The surface that the binder covered on this MarR-family DNA-binding transcriptional regulator from Paucidesulfovibrio ran along the target's N-terminal helices to a patch of mixed polar, charged and nonpolar residues. Structures and binding outcomes alike were computed here, not measured.

Target sequence: MPKLDSQRAQSLGYRIARLFRAAAKNGDRLFARHPVKHSQIPLFMEVIHQPGRSQMQLAQVLHLDKAAVARKLFALEKADFISRRYDPQCRRDKLVYPTEQADKLLPQTLDLLETFNELLFQGFSPEERQNALQVVDRLIVNLERALDEEES

Starting sequence of the 71-residue minibinder: MDEFERHILSMIRGTKNRGFKRALRGILREYRRKKRRGRLTDRTTAQLLEQAYMKQAAYLAFDYYNSDDDD

Predicted complex (target, then binder):
Amino acid sequence: MPKLDSQRAQSLGYRIARLFRAAAKNGDRLFARHPVKHSQIPLFMEVIHQPGRSQMQLAQVLHLDKAAVARKLFALEKADFISRRYDPQCRRDKLVYPTEQADKLLPQTLDLLETFNELLFQGFSPEERQNALQVVDRLIVNLERALDEEES
Amino acid sequence: MDEFERHILSMIRGTKNRGFKRALRGILREYRRKKRRGRLTDRTTAQLLEQAYMKQAAYLAFDYYNSDDDD
Repeated sequence: MPKLDSQRAQSLGYRIARLFRAAAKNGDRLFARHPVKHSQIPLFMEVIHQPGRSQMQLAQVLHLDKAAVARKLFALEKADFISRRYDPQCRRDKLVYPTEQADKLLPQTLDLLETFNELLFQGFSPEERQNALQVVDRLIVNLERALDEEES
Repeated sequence: MDEFERHILSMIRGTKNRGFKRALRGILREYRRKKRRGRLTDRTTAQLLEQAYMKQAAYLAFDYYNSDDDD
């Protein structure tokens, strides 16, 4: 077996990159006719579930570039899925709220996200799916714990 | 030029993201430094490869969520 192929077989990073690329392509396909692009869904869903955040707060929570959030909010506002109002506590910050159009779109959005999940776990038993999630959660906990120890 | 070096250079050519290119060039420089000093092991090579793939994953996500929506 080639040494490089063996080293890739042991790489978590290689698997994450491949999974992400496949997930992004499948998400884009599923959302191709949806008014909100798959790449915009984290921002769209955050605005619906936690309305009243500023652009800066949304960028921080989602770990997104501020300029990218600004452009995505502009696109969502132009499509009438969000509105912005000035923060009473900070005249420079606008707070972001979902519109009625966003609320009306939400059921279809959730259906597409569920279809994606069904595709991702196709052929998995319920136990296999739960085990996969638990393995990923343990990896996440290990890395988050390591970061906390660095801060201590 | 060995297989690791060709692979990293291929990854550099395969991206338009300047930050990712810069990160990969850094990994390549560290690999070459270890190679010249006789300090390469299978473990250190695997660690550098893992760094490259973790960066790839990060920049794929960054590009996907931070790109313009009109594309």

The binder's third helix made most of the contacts, running from target K3 and L4, past G13 and F20, to D65, and its acidic tail met target R71 and K72. Each candidate was built on the working design, the best so far, and compared with it. All replacements were in the binder.

The binder was first changed by L to F at position 49, A to L at 61, Y to M at 64 and N to W at 66. What followed for predicted binding was severe impairment. No reliable complex emerged, so the cause was unclear, though the new side chains could not reproduce the hydrogen bonds from binder Y64 to target D28 and H38.

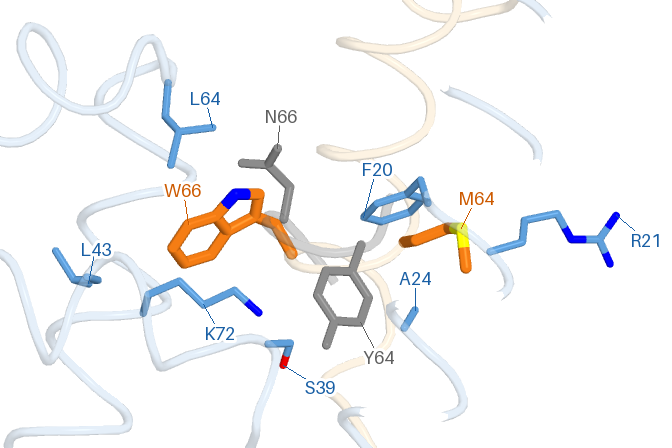
Y to M at 64 and N to W at 66 near target F20, S39 and L64, with old side chains gray, new ones orange and target residues blue. Throughout, dashed lines are the polar contacts of just the one model drawn; the text goes by what most predictions agree on, which may be fewer bonds.

What M to W at position 54, Y to L at 65 and N to Q at 66 produced was essentially unaltered predicted binding. The tryptophan reached target L12, the leucine lost target F20, S39 and L64, and the glutamine kept the asparagine's contacts. Gain and loss may have cancelled, and the starting design stayed.

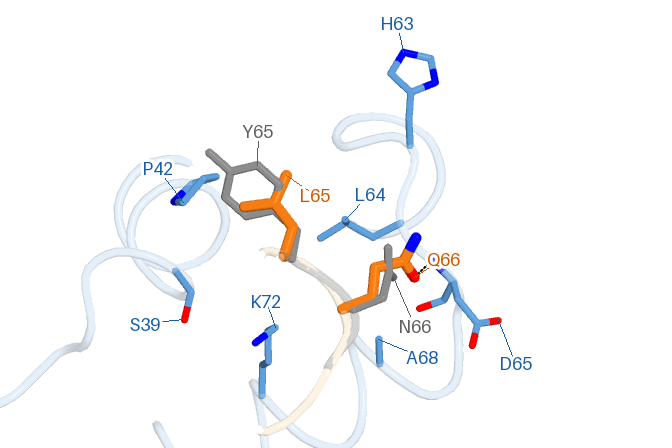
N to Q at 66 and Y to L at 65, with target P42, L64 and D65.

One would have expected the candidate with A to M at position 57, L to E at 60, A to V at 61 and N to F at 66 to bind far more weakly. Its placement was uncertain. Plausibly, methionine crowded target I16 and A17, or glutamate suited target F20 poorly.

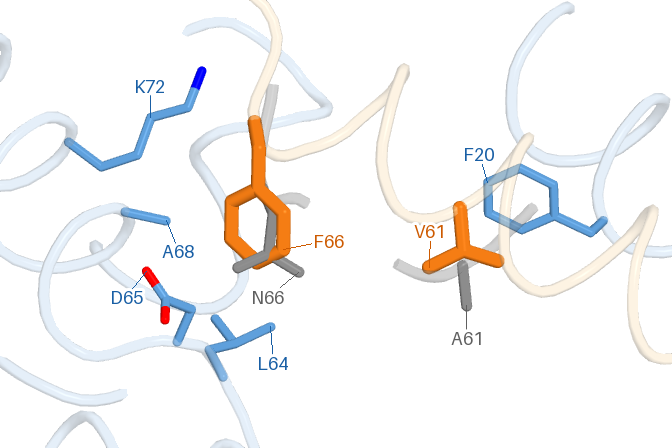
N to F at 66 and A to V at 61, with target F20, L64 and D65.

With R to K at position 43, T to Q at 45 and F to Y at 62, the binder's modelled hold tightened. The longer glutamine hydrogen-bonded to target Q7, which threonine had only grazed. Tyrosine kept the ring's contact with target D65 and added a hydrogen bond, while position 43 stayed clear of the target. The new bonds probably explained the gain, and this became the working design.

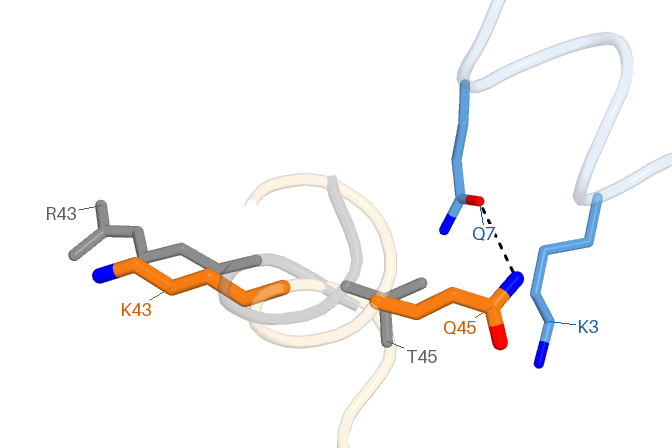
T to Q at 45 and R to K at 43, with target K3 and Q7.

The candidate with D to H at position 42, E to D at 50 and Q to N at 56 looked like a worse binder in the prediction and was dropped. Histidine gave up the salt bridge to target K3. Aspartate still bonded to target S11 but no longer to the backbone of L12 and G13. Position 56 kept its contact with target A17.

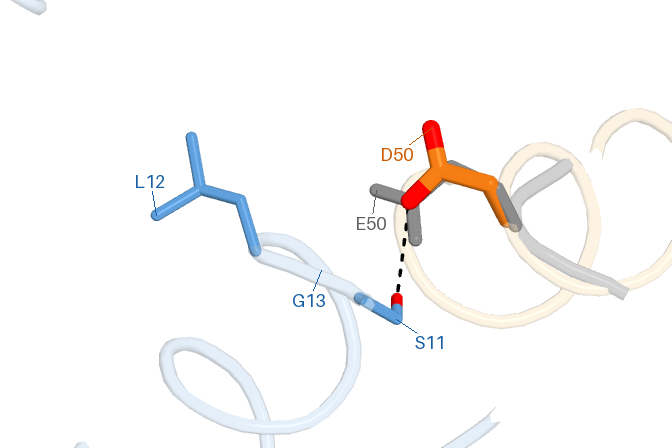
E to D at 50, with target S11, L12 and G13.

In the candidate with H to I at position 7, I to M at 8, K to R at 21 and Y to S at 62, the computed interaction was weakened. Isoleucine still touched target L4, and positions 8 and 21 made no lasting contact. Serine's failure to reach target D65 was the likeliest cost, and the working design stood.

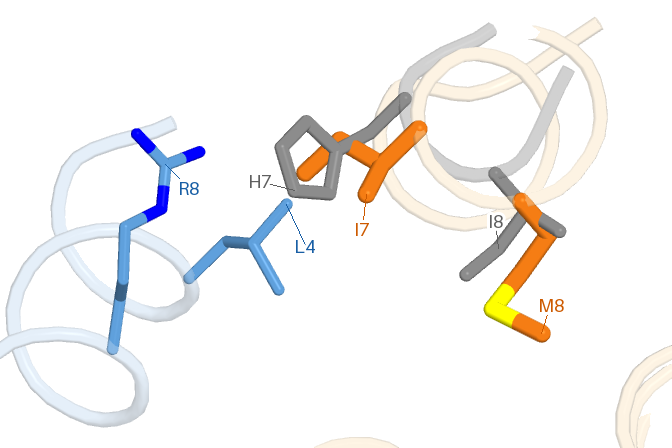
H to I at 7 and I to M at 8, with target L4 and R8.

The binder was next changed by D to N at position 42, Y to H at 53 and D to L at 70, and predicted binding was impaired. Histidine preserved the contacts with target R8, G13 and Y14 and added a bond to S11, while position 70 lost only a faint touch on target K37. Neutral asparagine forfeited the salt bridge to target K3, a plausible reason this candidate was set aside.

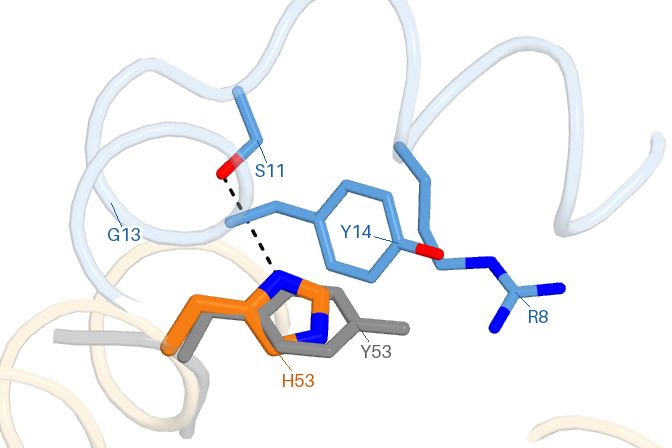
Y to H at 53, with target R8, S11, G13 and Y14.

What A to L at position 46 and L to N at 60 produced was weaker predicted binding, so neither was kept. The new leucine reached target Q10 as well as Q7. Asparagine traded nonpolar contact with target A17 and F20 for hydrogen bonds to R21 and the A17 backbone, which perhaps did not repay the loss of hydrophobic burial.

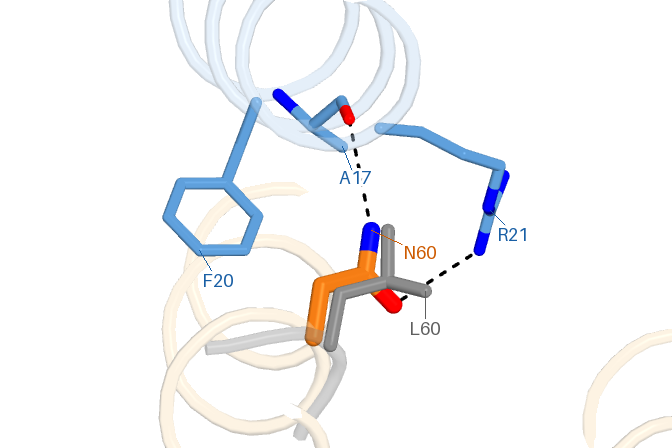
L to N at 60, with target A17, F20 and R21.

The candidate with M to F at position 54 and Q to I at 56 was expected to bind more tightly, and it became the working design. Phenylalanine covered target G13 and I16, as methionine had, and extended to L12. Isoleucine only brushed target A17 and R21, while binder L60 gained contact with R21. The broader nonpolar cover probably helped.

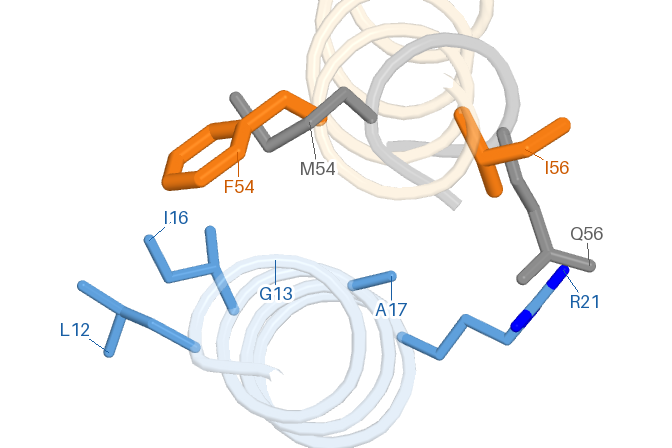
M to F at 54 and Q to I at 56, with target L12, G13, I16, A17 and R21.

With K to A at position 34, E to N at 50, A to E at 61 and D to G at 68, the predicted hold tightened, and all were carried forward. Asparagine kept the bonds to target S11, L12 and G13, position 61 still met target F20, and position 34 stayed off the interface. Binder residues 68 and 69 lost their salt bridges, but binder D70 now engaged target Q40, R71 and K72. Glycine's flexibility may have let the tail settle differently, though no replacement was tested alone.

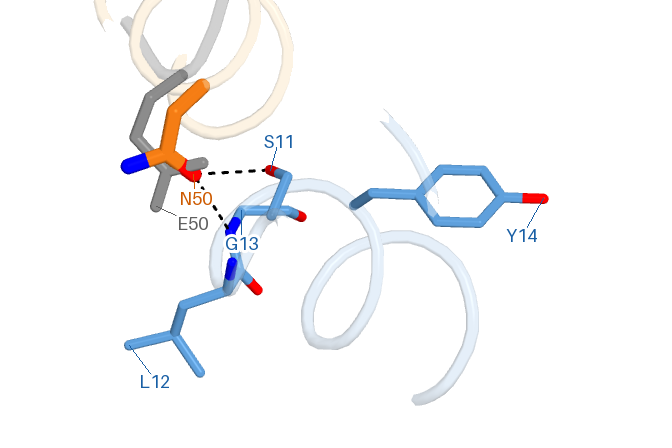
E to N at 50, with target S11, L12, G13 and Y14.

The candidate with E to Q at position 61 and Y to L at 65 looked like a much worse binder in the model. Glutamine still met target F20, but leucine lost F20 and S39, and binder D70 let go of target Q40. The same leucine had been tolerated earlier, perhaps because of the gain at position 54 that accompanied it. The working design stayed.

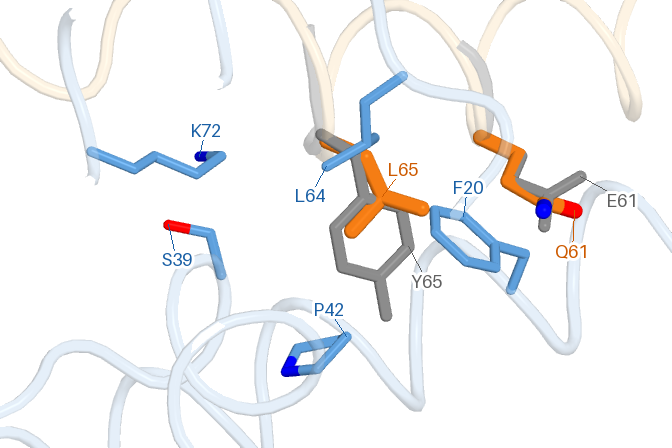
Y to L at 65 and E to Q at 61, with target F20, S39, P42 and L64.

With L to K at position 49 and Y to I at 53, the predicted interaction was greatly weakened. No dependable binding arrangement was found. Lysine would have put a positive charge near target L4 and R8, and isoleucine lacked the flat ring that had lain over target G13, so either could have been responsible.

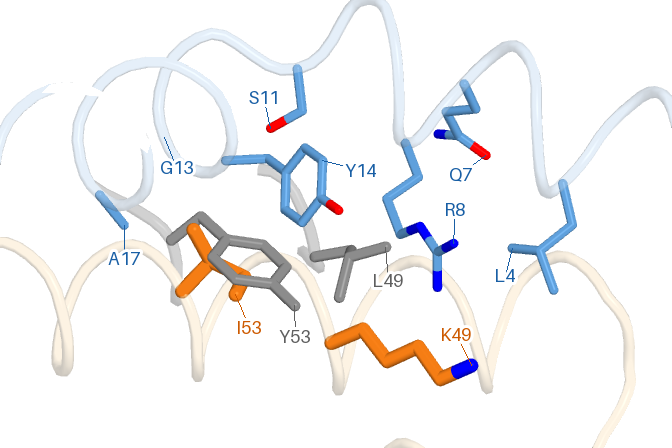
Y to I at 53 and L to K at 49, with target L4, R8, G13 and Y14.

Changing the binder by I to E at position 56 and E to I at 61 impaired predicted binding, and the pair was discarded. Glutamate gained a salt bridge to target R21 and isoleucine kept contact with F20, while binder N50 lost its bond to the target's L12 backbone. These contacts did not clearly explain the decline.

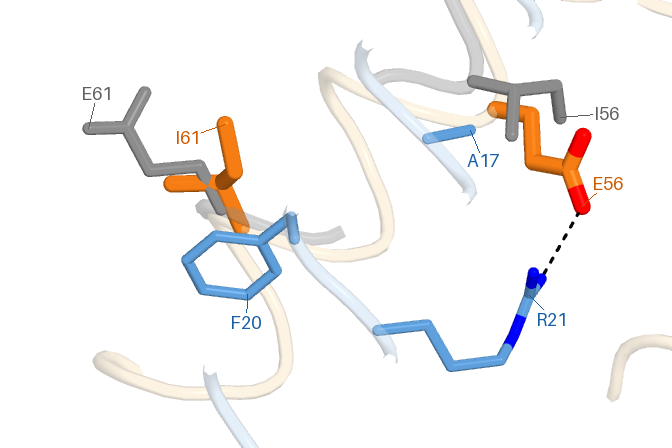
I to E at 56 and E to I at 61, with target A17, F20 and R21.

What F to M at position 54, Y to H at 62, N to W at 66 and D to Q at 70 produced was far weaker computed binding. Methionine withdrew from target L12, histidine and tryptophan both lost target D65, and glutamine gave up the bonds to target Q40 and the salt bridges to R71 and K72. The losses probably added up, and none of the replacements was kept.

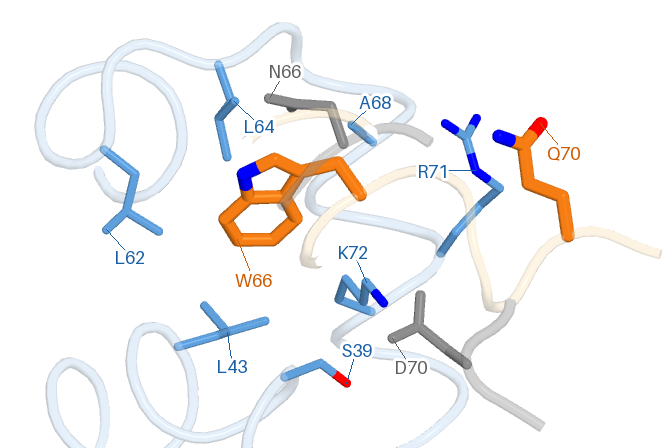
N to W at 66 and D to Q at 70, with target L64, A68, R71 and K72.

One would have expected the candidate with L to H at position 49 and D to N at 69 to bind much more weakly than the working design, which stood. Asparagine kept the backbone bond to target K37. Histidine, however, lost leucine's close fit against target L4, Q7 and R8, and binder E3, H7 and D42 also lost contacts, suggesting that this whole end had loosened.

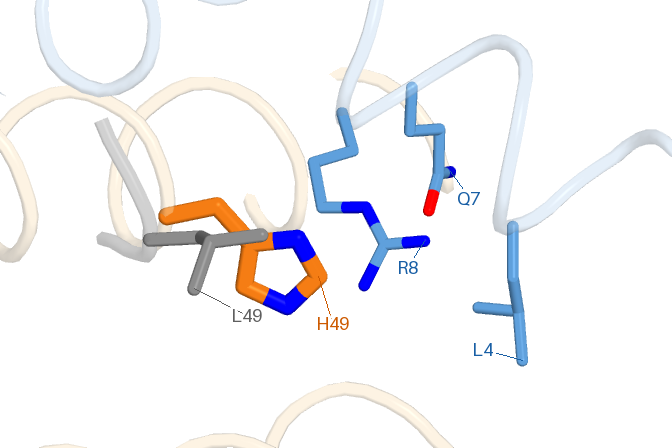
L to H at 49, with target L4, Q7 and R8.

With H to G at position 7, D to Q at 42 and Y to L at 65, the predicted hold loosened sharply. The complex could not be modelled with confidence. The replacements removed side chains that had met target L4, K3 and F20 respectively, but their shares of the loss could not be separated.

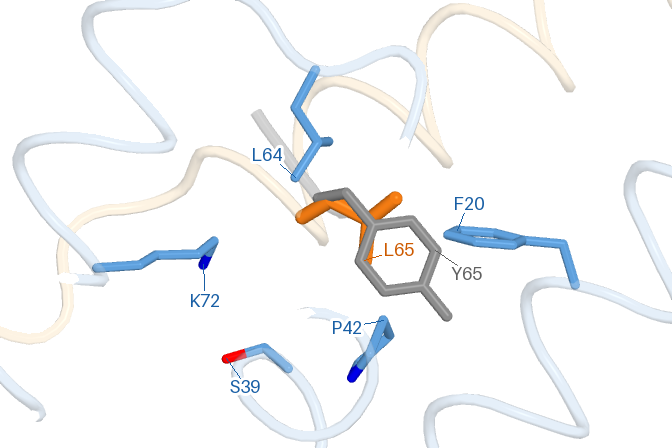
Y to L at 65, with target F20, S39, P42 and L64.

The best design overall was the tenth candidate, predicted to bind far better than the start through a confidently modelled interface. It carried A34, K43, Q45, N50, F54, I56, E61, Y62 and G68.

Its sequence was: MDEFERHILSMIRGTKNRGFKRALRGILREYRRAKRRGRLTDKTQAQLLNQAYFKIAAYLEYDYYNSGDDD

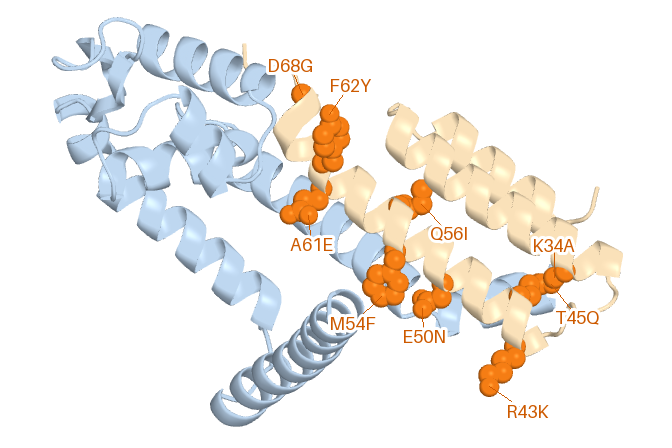
The whole final complex, with the target pale blue, the binder pale orange and side chains that differ from the start as orange spheres.

Because replacements always came in groups, the preferences at single positions remained inferences. The predictions favored a nonpolar stripe along the binder's third helix: leucine at 49 against target L4, aromatic rings at 53 and 54 around target G13, and small A57 followed by L60 over target A17. Binder Y64 and Y65 flanked target F20, with Y64 also bonding to target D28 and H38.

Around this stripe they favored well-placed polar groups: glutamine at 45 for target Q7, asparagine or glutamate at 50 for target S11 and the adjoining backbone, and tyrosine at 62 and an amide at 66 for target D65. Aspartates at 42 and 70 met the target's positive charges at either end. They disfavored candidates that removed those acids, displaced L49, made position 60 polar, shrank the ring at 62 or put an aromatic side chain at 66, and an added hydrogen bond or salt bridge did not guarantee better predicted binding.